# Mutating a minibinder against Immunity protein 26

Our target was Immunity protein 26, from Flavobacteriaceae.

Target sequence: MEIGDIIEIEEKGKKAYLQYVKEAKNETLLEKMRVFYEIYDNRPHDVKSVIKDDFFFLDFPYRYGIKEKGVNLVGNIPLPDNFQLPKQFRTENVFGSGWRIVNDGGGSKVVEELNDEQKKLSPYGMWNIPEIFENLKNGWRLENWI

Starting minibinder: MSELIKELMEAVEEFYGKVEERAVLPPVGKDDVEDALEGFLEEGDAETALDVLKEFVEDEFPGSSKVIKAAKDIYQAVKKIEAAQ

Modelled complex:
């Protein structure tokens, strides 16, 4: 798998697209993807058309998903020049209010309210194929995850 | 009291269902969660049970809003039982 690889995921006749953006550091880390919000009925004729300005980052279990139905490598498109990987991510605090801000490389903190920059942070963690589709079909986006 | 215990057990069943749906690999520590919740029911140790549950969710399902919500439902059920004692 190479940086820029376009991954098609499929569930119940619907398709969505991810792009590989960072290698897993070791066998216990997951491949980092950018996830595009659009859901398709059919693979676009030109795979480049799945690349949109709006996206979020997510860990995706590609190595464990390649044996399952619904994961296809469909192309490779170079990342934009000056493409930046996030250094922080966020998740909902498990118990109580607020959010956990997680640093790439280690450490985290809980904040009661997100500031404007923290609202742009992508989810910390991994979603499997059913979870990705559930969230996209329900209209989940970074800007409404508050 | 038996209604509150039933609510807890229903929340736990829902939580394990969400965990099973979203797991990529068998989650480490599910047995610890089961043991800690059993300890709460037998000895009333809510703090240990909720700490074990929190750590499991943070370690295995960070960023999974559905699993986190199901864990919050267990938290609330445990707190209702504490308040009734």
């Amino acid at each position: 798998m190479e940086i820029g690889d376009i991954i098609e995921i499929e569930e119940k006749g619907k398709k969505a697209y991810l792009q590989y953006v960072k290698e897993a550091k070791n066998e216990t880390l997951l491949e980092k993807m950018r996830v595009f919000y659009e859901i398709y009925d059919n693979r676009p004729h030109d795979v480049k058309s799945v690349i949109k300005d709006d996206f979020f980052f997510l860990d995706f279990p590609y190595r464990y998903g390649i044996k399952e139905k619904g994961v296809n490598l469909v192309g490779n498109i170079p990342l934009p020049d000056n493409f930046q990987l996030p250094k922080q991510f966020r998740t909902e605090n498990v118990f109580g209010s607020g959010w956990r801000i997680v640093n790439d490389g280690g450490g985290s903190k809980v904040v009661e309210e997100l500031n404007d920059e923290q609202k742009k942070l992508s989810p910390y963690g991994m979603w499997n194929i059913p979870e990705i589709f559930e969230n996209l079909k329900n209209g989940w986006r970074l800007e409404n995850w508050i | 009291m038996s209604e509150l215990i039933k609510e807890l057990m229903e929340a736990v069943e829902e939580f394990y269902g969400k965990v099973e749906e979203r797991a990529v690999l068998p989650p480490v520590g599910k047995d610890d969660v089961e043991d800690a919740l059993e300890g709460f029911l037998e000895e009333g140790d809510a703090e240990t049970a909720l700490d074990v549950l929190k750590e499991f969710v943070e370690d295995e399902f960070p960023g999974s809003s559905k699993v986190i919500k199901a864990a919050k439902d267990i938290y609330q059920a445990v707190k209702k039982i504490e308040a009734a004692q």

All the structures and binding effects that follow are computed estimates, and experiments would be needed to confirm them.

## K54→M/K72→V

The binder bearing K54→M/K72→V was predicted to stick far worse than the starting design, our current lead. In that lead, K54 in helix 3 lay against target F95, close to the like charge of target R100, while K72 in helix 4 rested on target V94. The variant could not be placed reliably on the target, and we cannot tell which mutation was responsible.

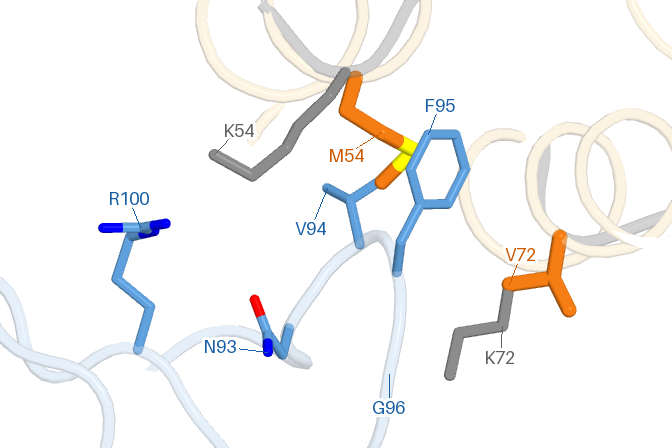
K54→M/K72→V laid onto the earlier pose near target V94, F95 and R100, with old side chains gray, new ones orange and target residues blue. Dashes in these pictures mark polar contacts in a single prediction; the description keeps to bonds found in a majority of the models.

## L50→F

The L50→F variant showed essentially unchanged predicted binding, so the lead stayed. Leucine in helix 3 had packed against target F95, whereas phenylalanine only grazed it. Offering a second aromatic ring evidently did not produce a useful stack.

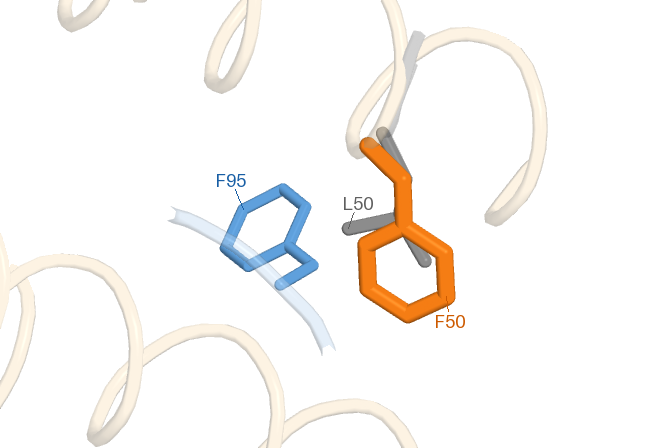
L50→F beside target F95.

## V57→P

As far as modelled binding went, V57→P was highly detrimental. Valine in helix 3 had made a hydrophobic contact with target V94, and with proline no convincing complex emerged. Proline lacks the backbone NH that a helix uses for hydrogen bonding, so it may have distorted this part of the binder.

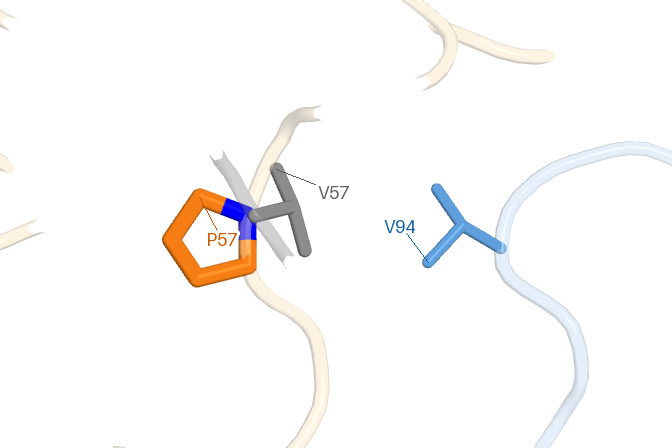
V57→P laid onto the earlier pose beside target V94.

## L53→Y

Next came L53→Y, and predicted affinity worsened. Like the leucine before it, this helix 3 tyrosine touched target F95. But binder L50 lost its hold on F95, and binder L25 left target Y64. Some contacts formed elsewhere, yet the larger, more polar side chain seems to have unsettled the fit.

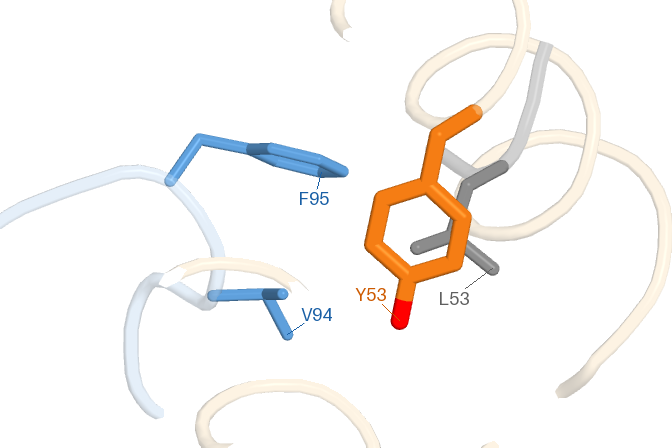
L53→Y near target V94 and F95, with the old binder laid onto the new pose.

## K72→F

K72→F left us with a much weaker binder in the prediction. The lysine's contact with target V94 gave way to a complex too uncertain to interpret. A greasy neighbor, it seems, was not reason enough to replace a flexible, charged side chain with a rigid ring.

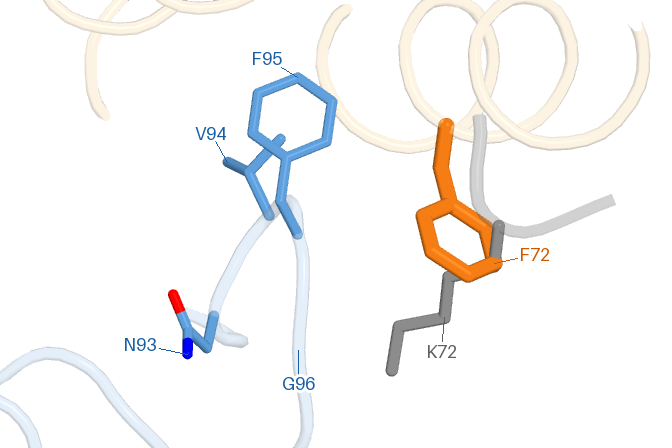
K72→F beside target N93, V94, F95 and G96.

## L53→M/Y75→F

With L53→M/Y75→F, the binder was expected to hold the target far less well than the lead. Both original residues had packed on target F95, from helices 3 and 4 respectively. These mutations look conservative, but the pair gave no trustworthy binding arrangement, and their separate effects remain unknown.

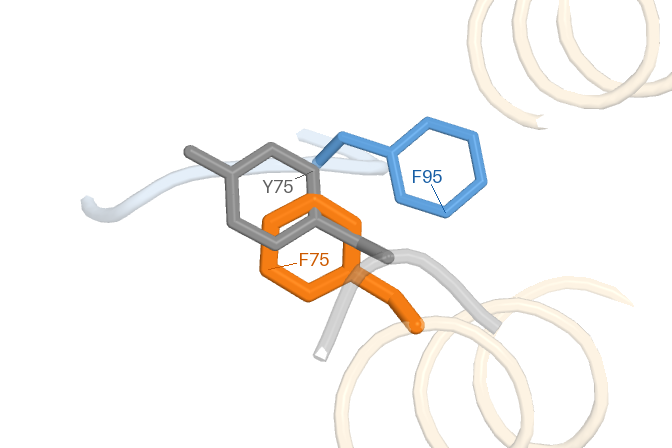
Y75→F beside target F95.

## G63→Y

The G63→Y variant showed poorer predicted binding. Glycine, in the loop before helix 4, had hydrogen-bonded through its backbone to target T91, Y124 and W127. Tyrosine traded those bonds for packing on target G125, M126 and W127, and binder L50 came off target F95. Having no side chain was probably what let the backbone approach so closely.

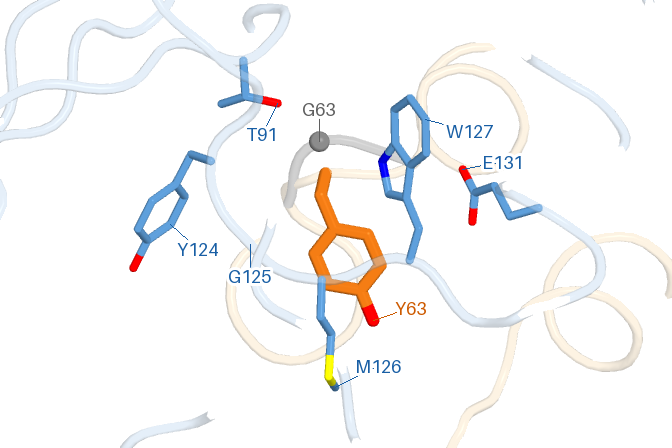
G63→Y among target T91, Y124, G125, M126 and W127.

## R22→Y/I68→Y

For computed binding, R22→Y/I68→Y was detrimental. In helix 1, Y22 gave up arginine's salt bridges to target E131 and E134, kept the backbone bond to target N128, and packed on target P130 and E131. In helix 4, Y68 extended isoleucine's contact with target V94 to target E92. Meanwhile, binder G63 and S65 lost hydrogen bonds to target T91 and E92 respectively, and binder L50 left target F95.

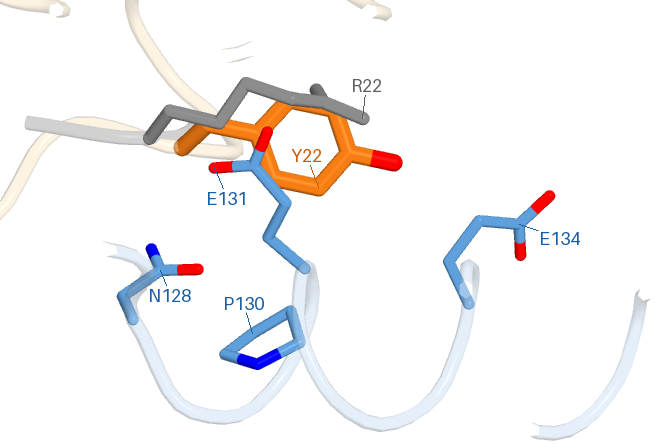
R22→Y in the double variant, near target N128, P130, E131 and E134.

## R22→Y

Then we had R22→Y alone: predicted affinity improved, and this became the current lead. Tyrosine preserved the backbone bond to target N128 and the packing on target E131, without the salt bridges. Perhaps a broad ring against the glutamate was worth more than flexible charge pairs. The comparison also pointed to I68→Y as the liability in the previous variant.

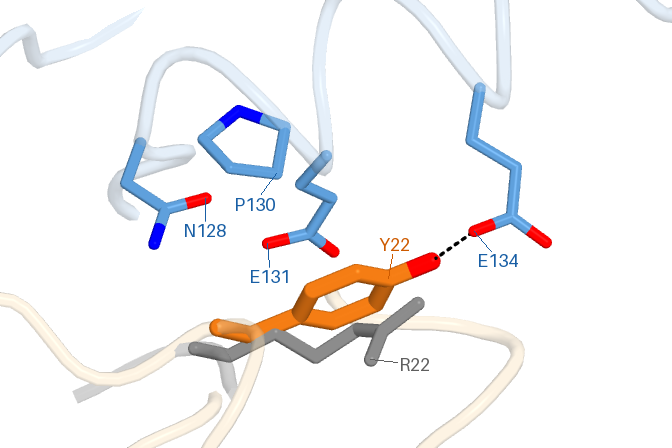
R22→Y alone, near target N128, P130, E131 and E134.

## Y22→T

Y22→T made for a far weaker predicted binder than the new lead. Threonine still bonded to target N128 through its backbone, but no longer packed on target E131, and binder S65 lost a hydrogen bond to target W145. The short side chain probably lacked the necessary reach.

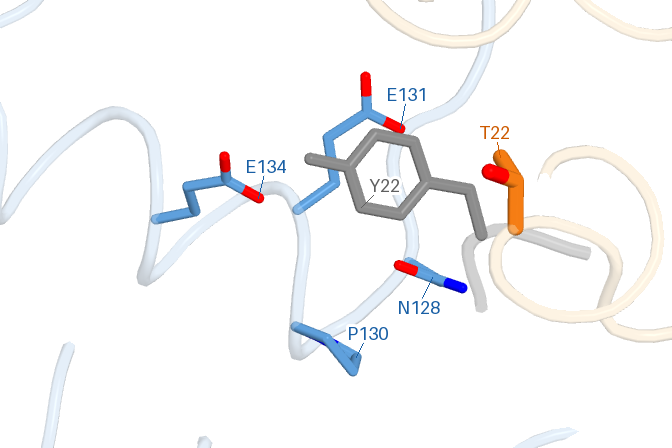
Y22→T near target N128, E131 and E134.

## P62→Y

The binder carrying P62→Y was predicted to stick less well than the lead. This loop proline had rested on target Y124 and G125. Tyrosine kept those contacts, added packing and a backbone bond with target M126, and hydrogen-bonded to target D59. However, binder G63 lost its bond to target T91, and binder S65 its bond to target W145. The gains apparently did not pay for disturbing the neighbors.

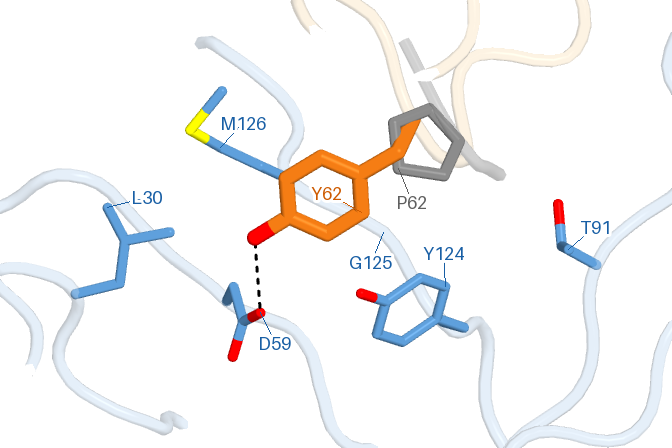
P62→Y near target D59, T91, Y124, G125 and M126.

## K72→R

The K72→R variant showed better predicted binding and took over as lead. Where lysine had simply leaned on target V94, arginine formed a salt bridge with target E92 and hydrogen bonds to the backbone of target N93 and V94. Its guanidinium group can donate in several directions, which likely suited the exposed carbonyls of this loop.

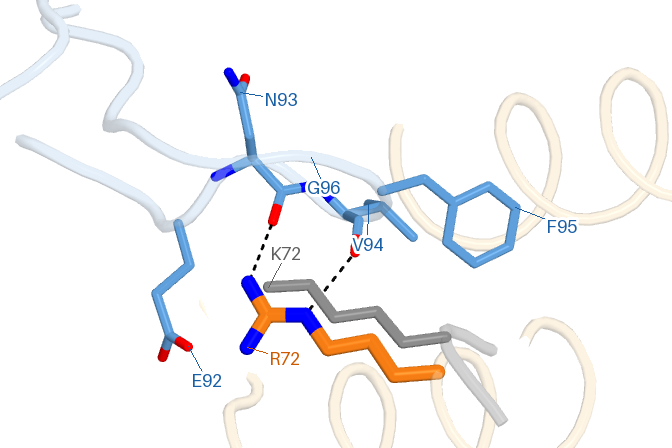
K72→R beside target E92, N93 and V94.

## Y22→M/R72→D

In terms of modelled binding, Y22→M/R72→D was very damaging. Methionine retained the contacts with target N128 and E131, but not the hydrogen bond to target E134 that tyrosine made in the current lead. Aspartate lost arginine's bonds to target E92, N93 and V94, and merely brushed target F95. Either change could have contributed.

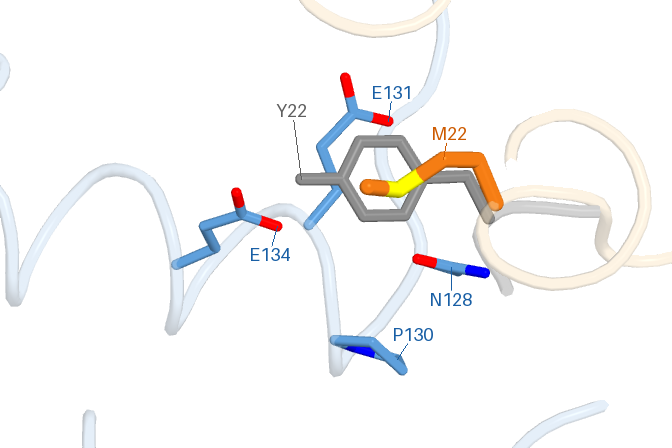
Y22→M near target N128, E131 and E134.

## P62→S

On to P62→S, where predicted affinity was about maintained and the lead stood. Serine kept proline's contact with target Y124 and added a hydrogen bond to target R100, while binder K18 and Y22 lost their interactions with target E134. The position appeared to tolerate a small replacement more readily than a bulky one.

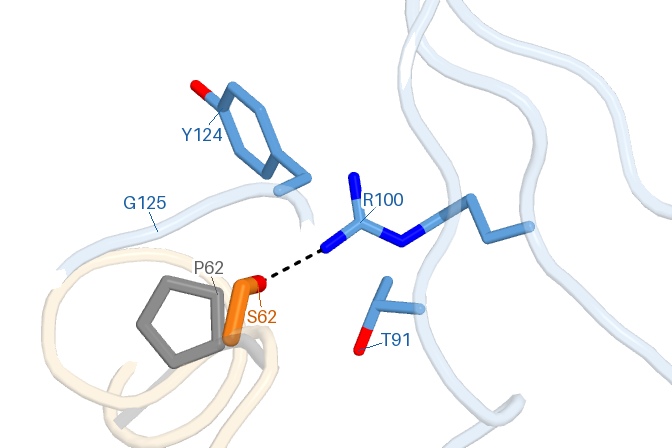
P62→S near target R100, Y124 and G125.

## K30→L/K54→E

K30→L/K54→E gave us a stronger predicted binder, and both mutations were carried forward. Binder position 30, in helix 2, made no lasting target contact before or after. E54 packed on target V94 as well as F95, where lysine had reached only F95, although binder R72 lost its salt bridge to target E92. An acid may also be more comfortable near target R100, but neither mutation was tested alone, so the credit stays with the pair.

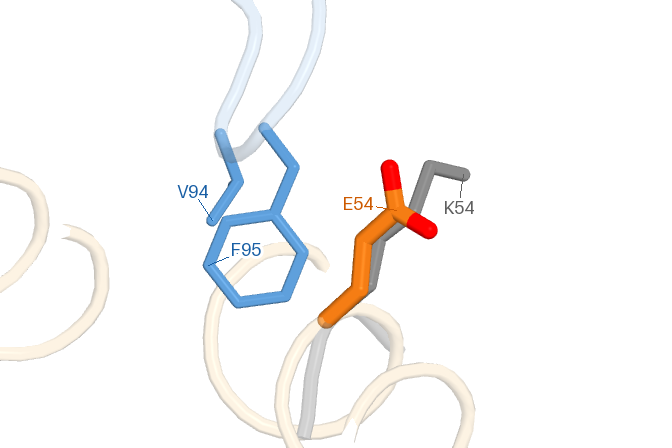
K54→E beside target V94 and F95.

## I68→F

The binder with I68→F was predicted to stick far worse than this lead. The ring touched target E92 as well as V94, but binder L50, E54 and G63 lost contacts with target F95, V94 and T91 respectively. Much as with tyrosine here, aromatic bulk seems to have displaced the surrounding interface.

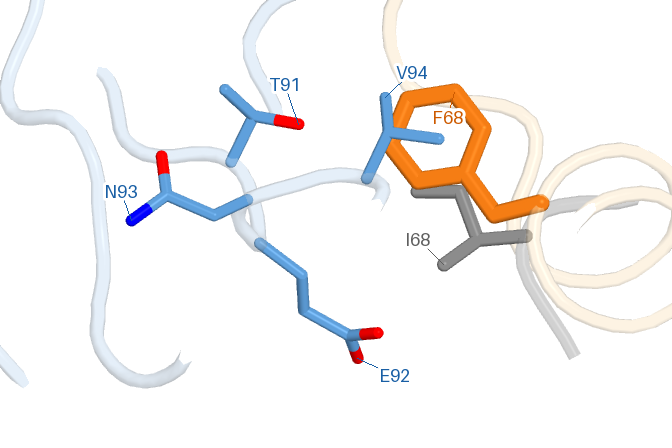
I68→F near target T91, E92, N93 and V94.

## S65→K

The S65→K variant showed much poorer computed binding. Serine, at the start of helix 4, had hydrogen-bonded to target E92 and W145. Lysine made only a backbone bond to target E131, with no salt bridge to E92. Binder G63 also lost its bond to target Y124, and packing on target V94 and F95 thinned. The site probably needed a short polar group more than a complementary charge.

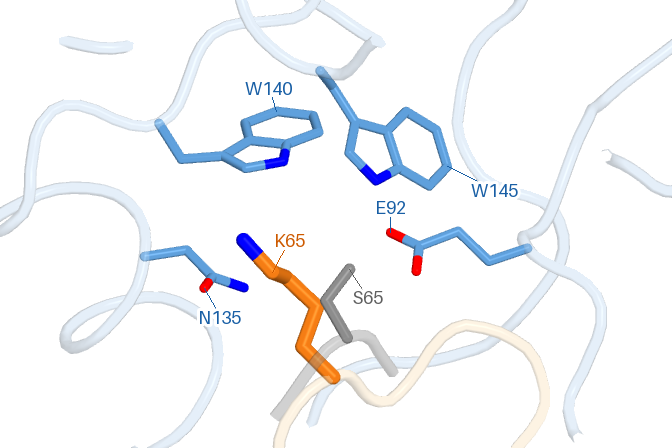
S65→K near target E92, N135, W140 and W145.

## Y22→H

As for Y22→H, it was strongly detrimental to predicted binding. Histidine packed on target E131 and hydrogen-bonded to it, but tyrosine's bonds to target N128 and E134 were gone. Salt bridges from binder K66 to target E134 and from binder R72 to target E92 did not compensate. The smaller ring may have been unable to span the site as tyrosine did.

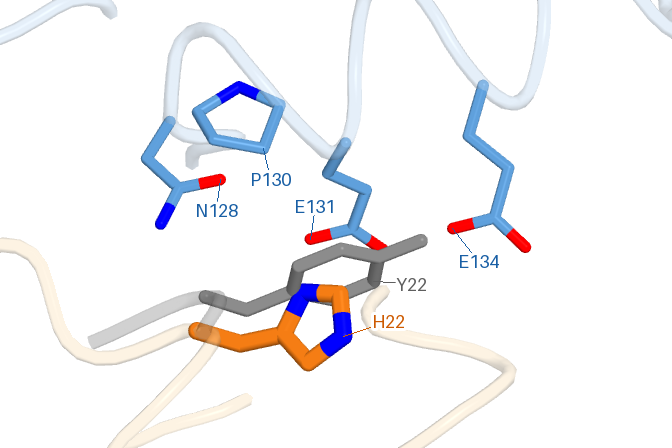
Y22→H near target N128, E131 and E134.

## What this target wants from a binder

The best design carried R22→Y/K30→L/K54→E/K72→R. It had a confidently modelled interface and was predicted to bind far better than the start.

Final sequence: MSELIKELMEAVEEFYGKVEEYAVLPPVGLDDVEDALEGFLEEGDAETALDVLEEFVEDEFPGSSKVIKAARDIYQAVKKIEAAQ

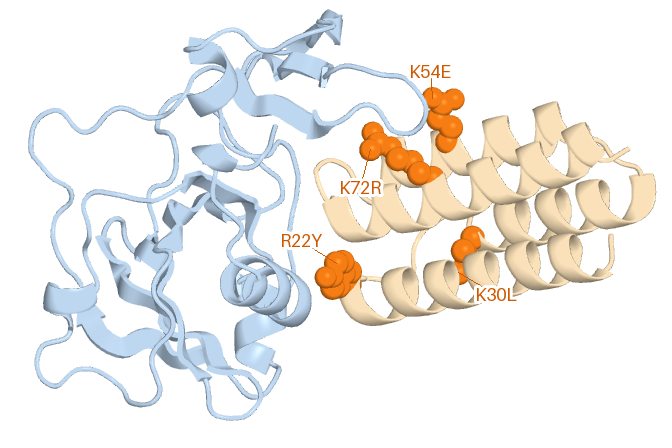
The final complex, with the target pale blue, the binder pale orange and side chains that differ from the start as orange spheres.

So, what did the predictions favor? First, they favored a snug surround for target V94 and F95, built from binder L50, L53, V57, I68, A71 and Y75. Glutamate at binder position 54 joined that patch, though its benefit was seen only alongside L30. At position 72, arginine did best, bonding to the backbone of the same target loop.

Second, they favored compact residues where the binder's loop entered helix 4: proline or serine at 62, glycine at 63 for backbone bonds to target T91, Y124 and W127, and serine at 65 for target E92 and W145. Third, they favored tyrosine at binder position 22, lying on target E131 and reaching E134, while the binder backbone from 21 to 23 held target N128.

The changes to avoid were aromatics at binder positions 53, 62, 63, 68 and 72, proline at 57, lysine at 65, and threonine or histidine at 22. Extra contacts and salt bridges were no guarantee of better predicted binding, especially when they came at the cost of the existing fit.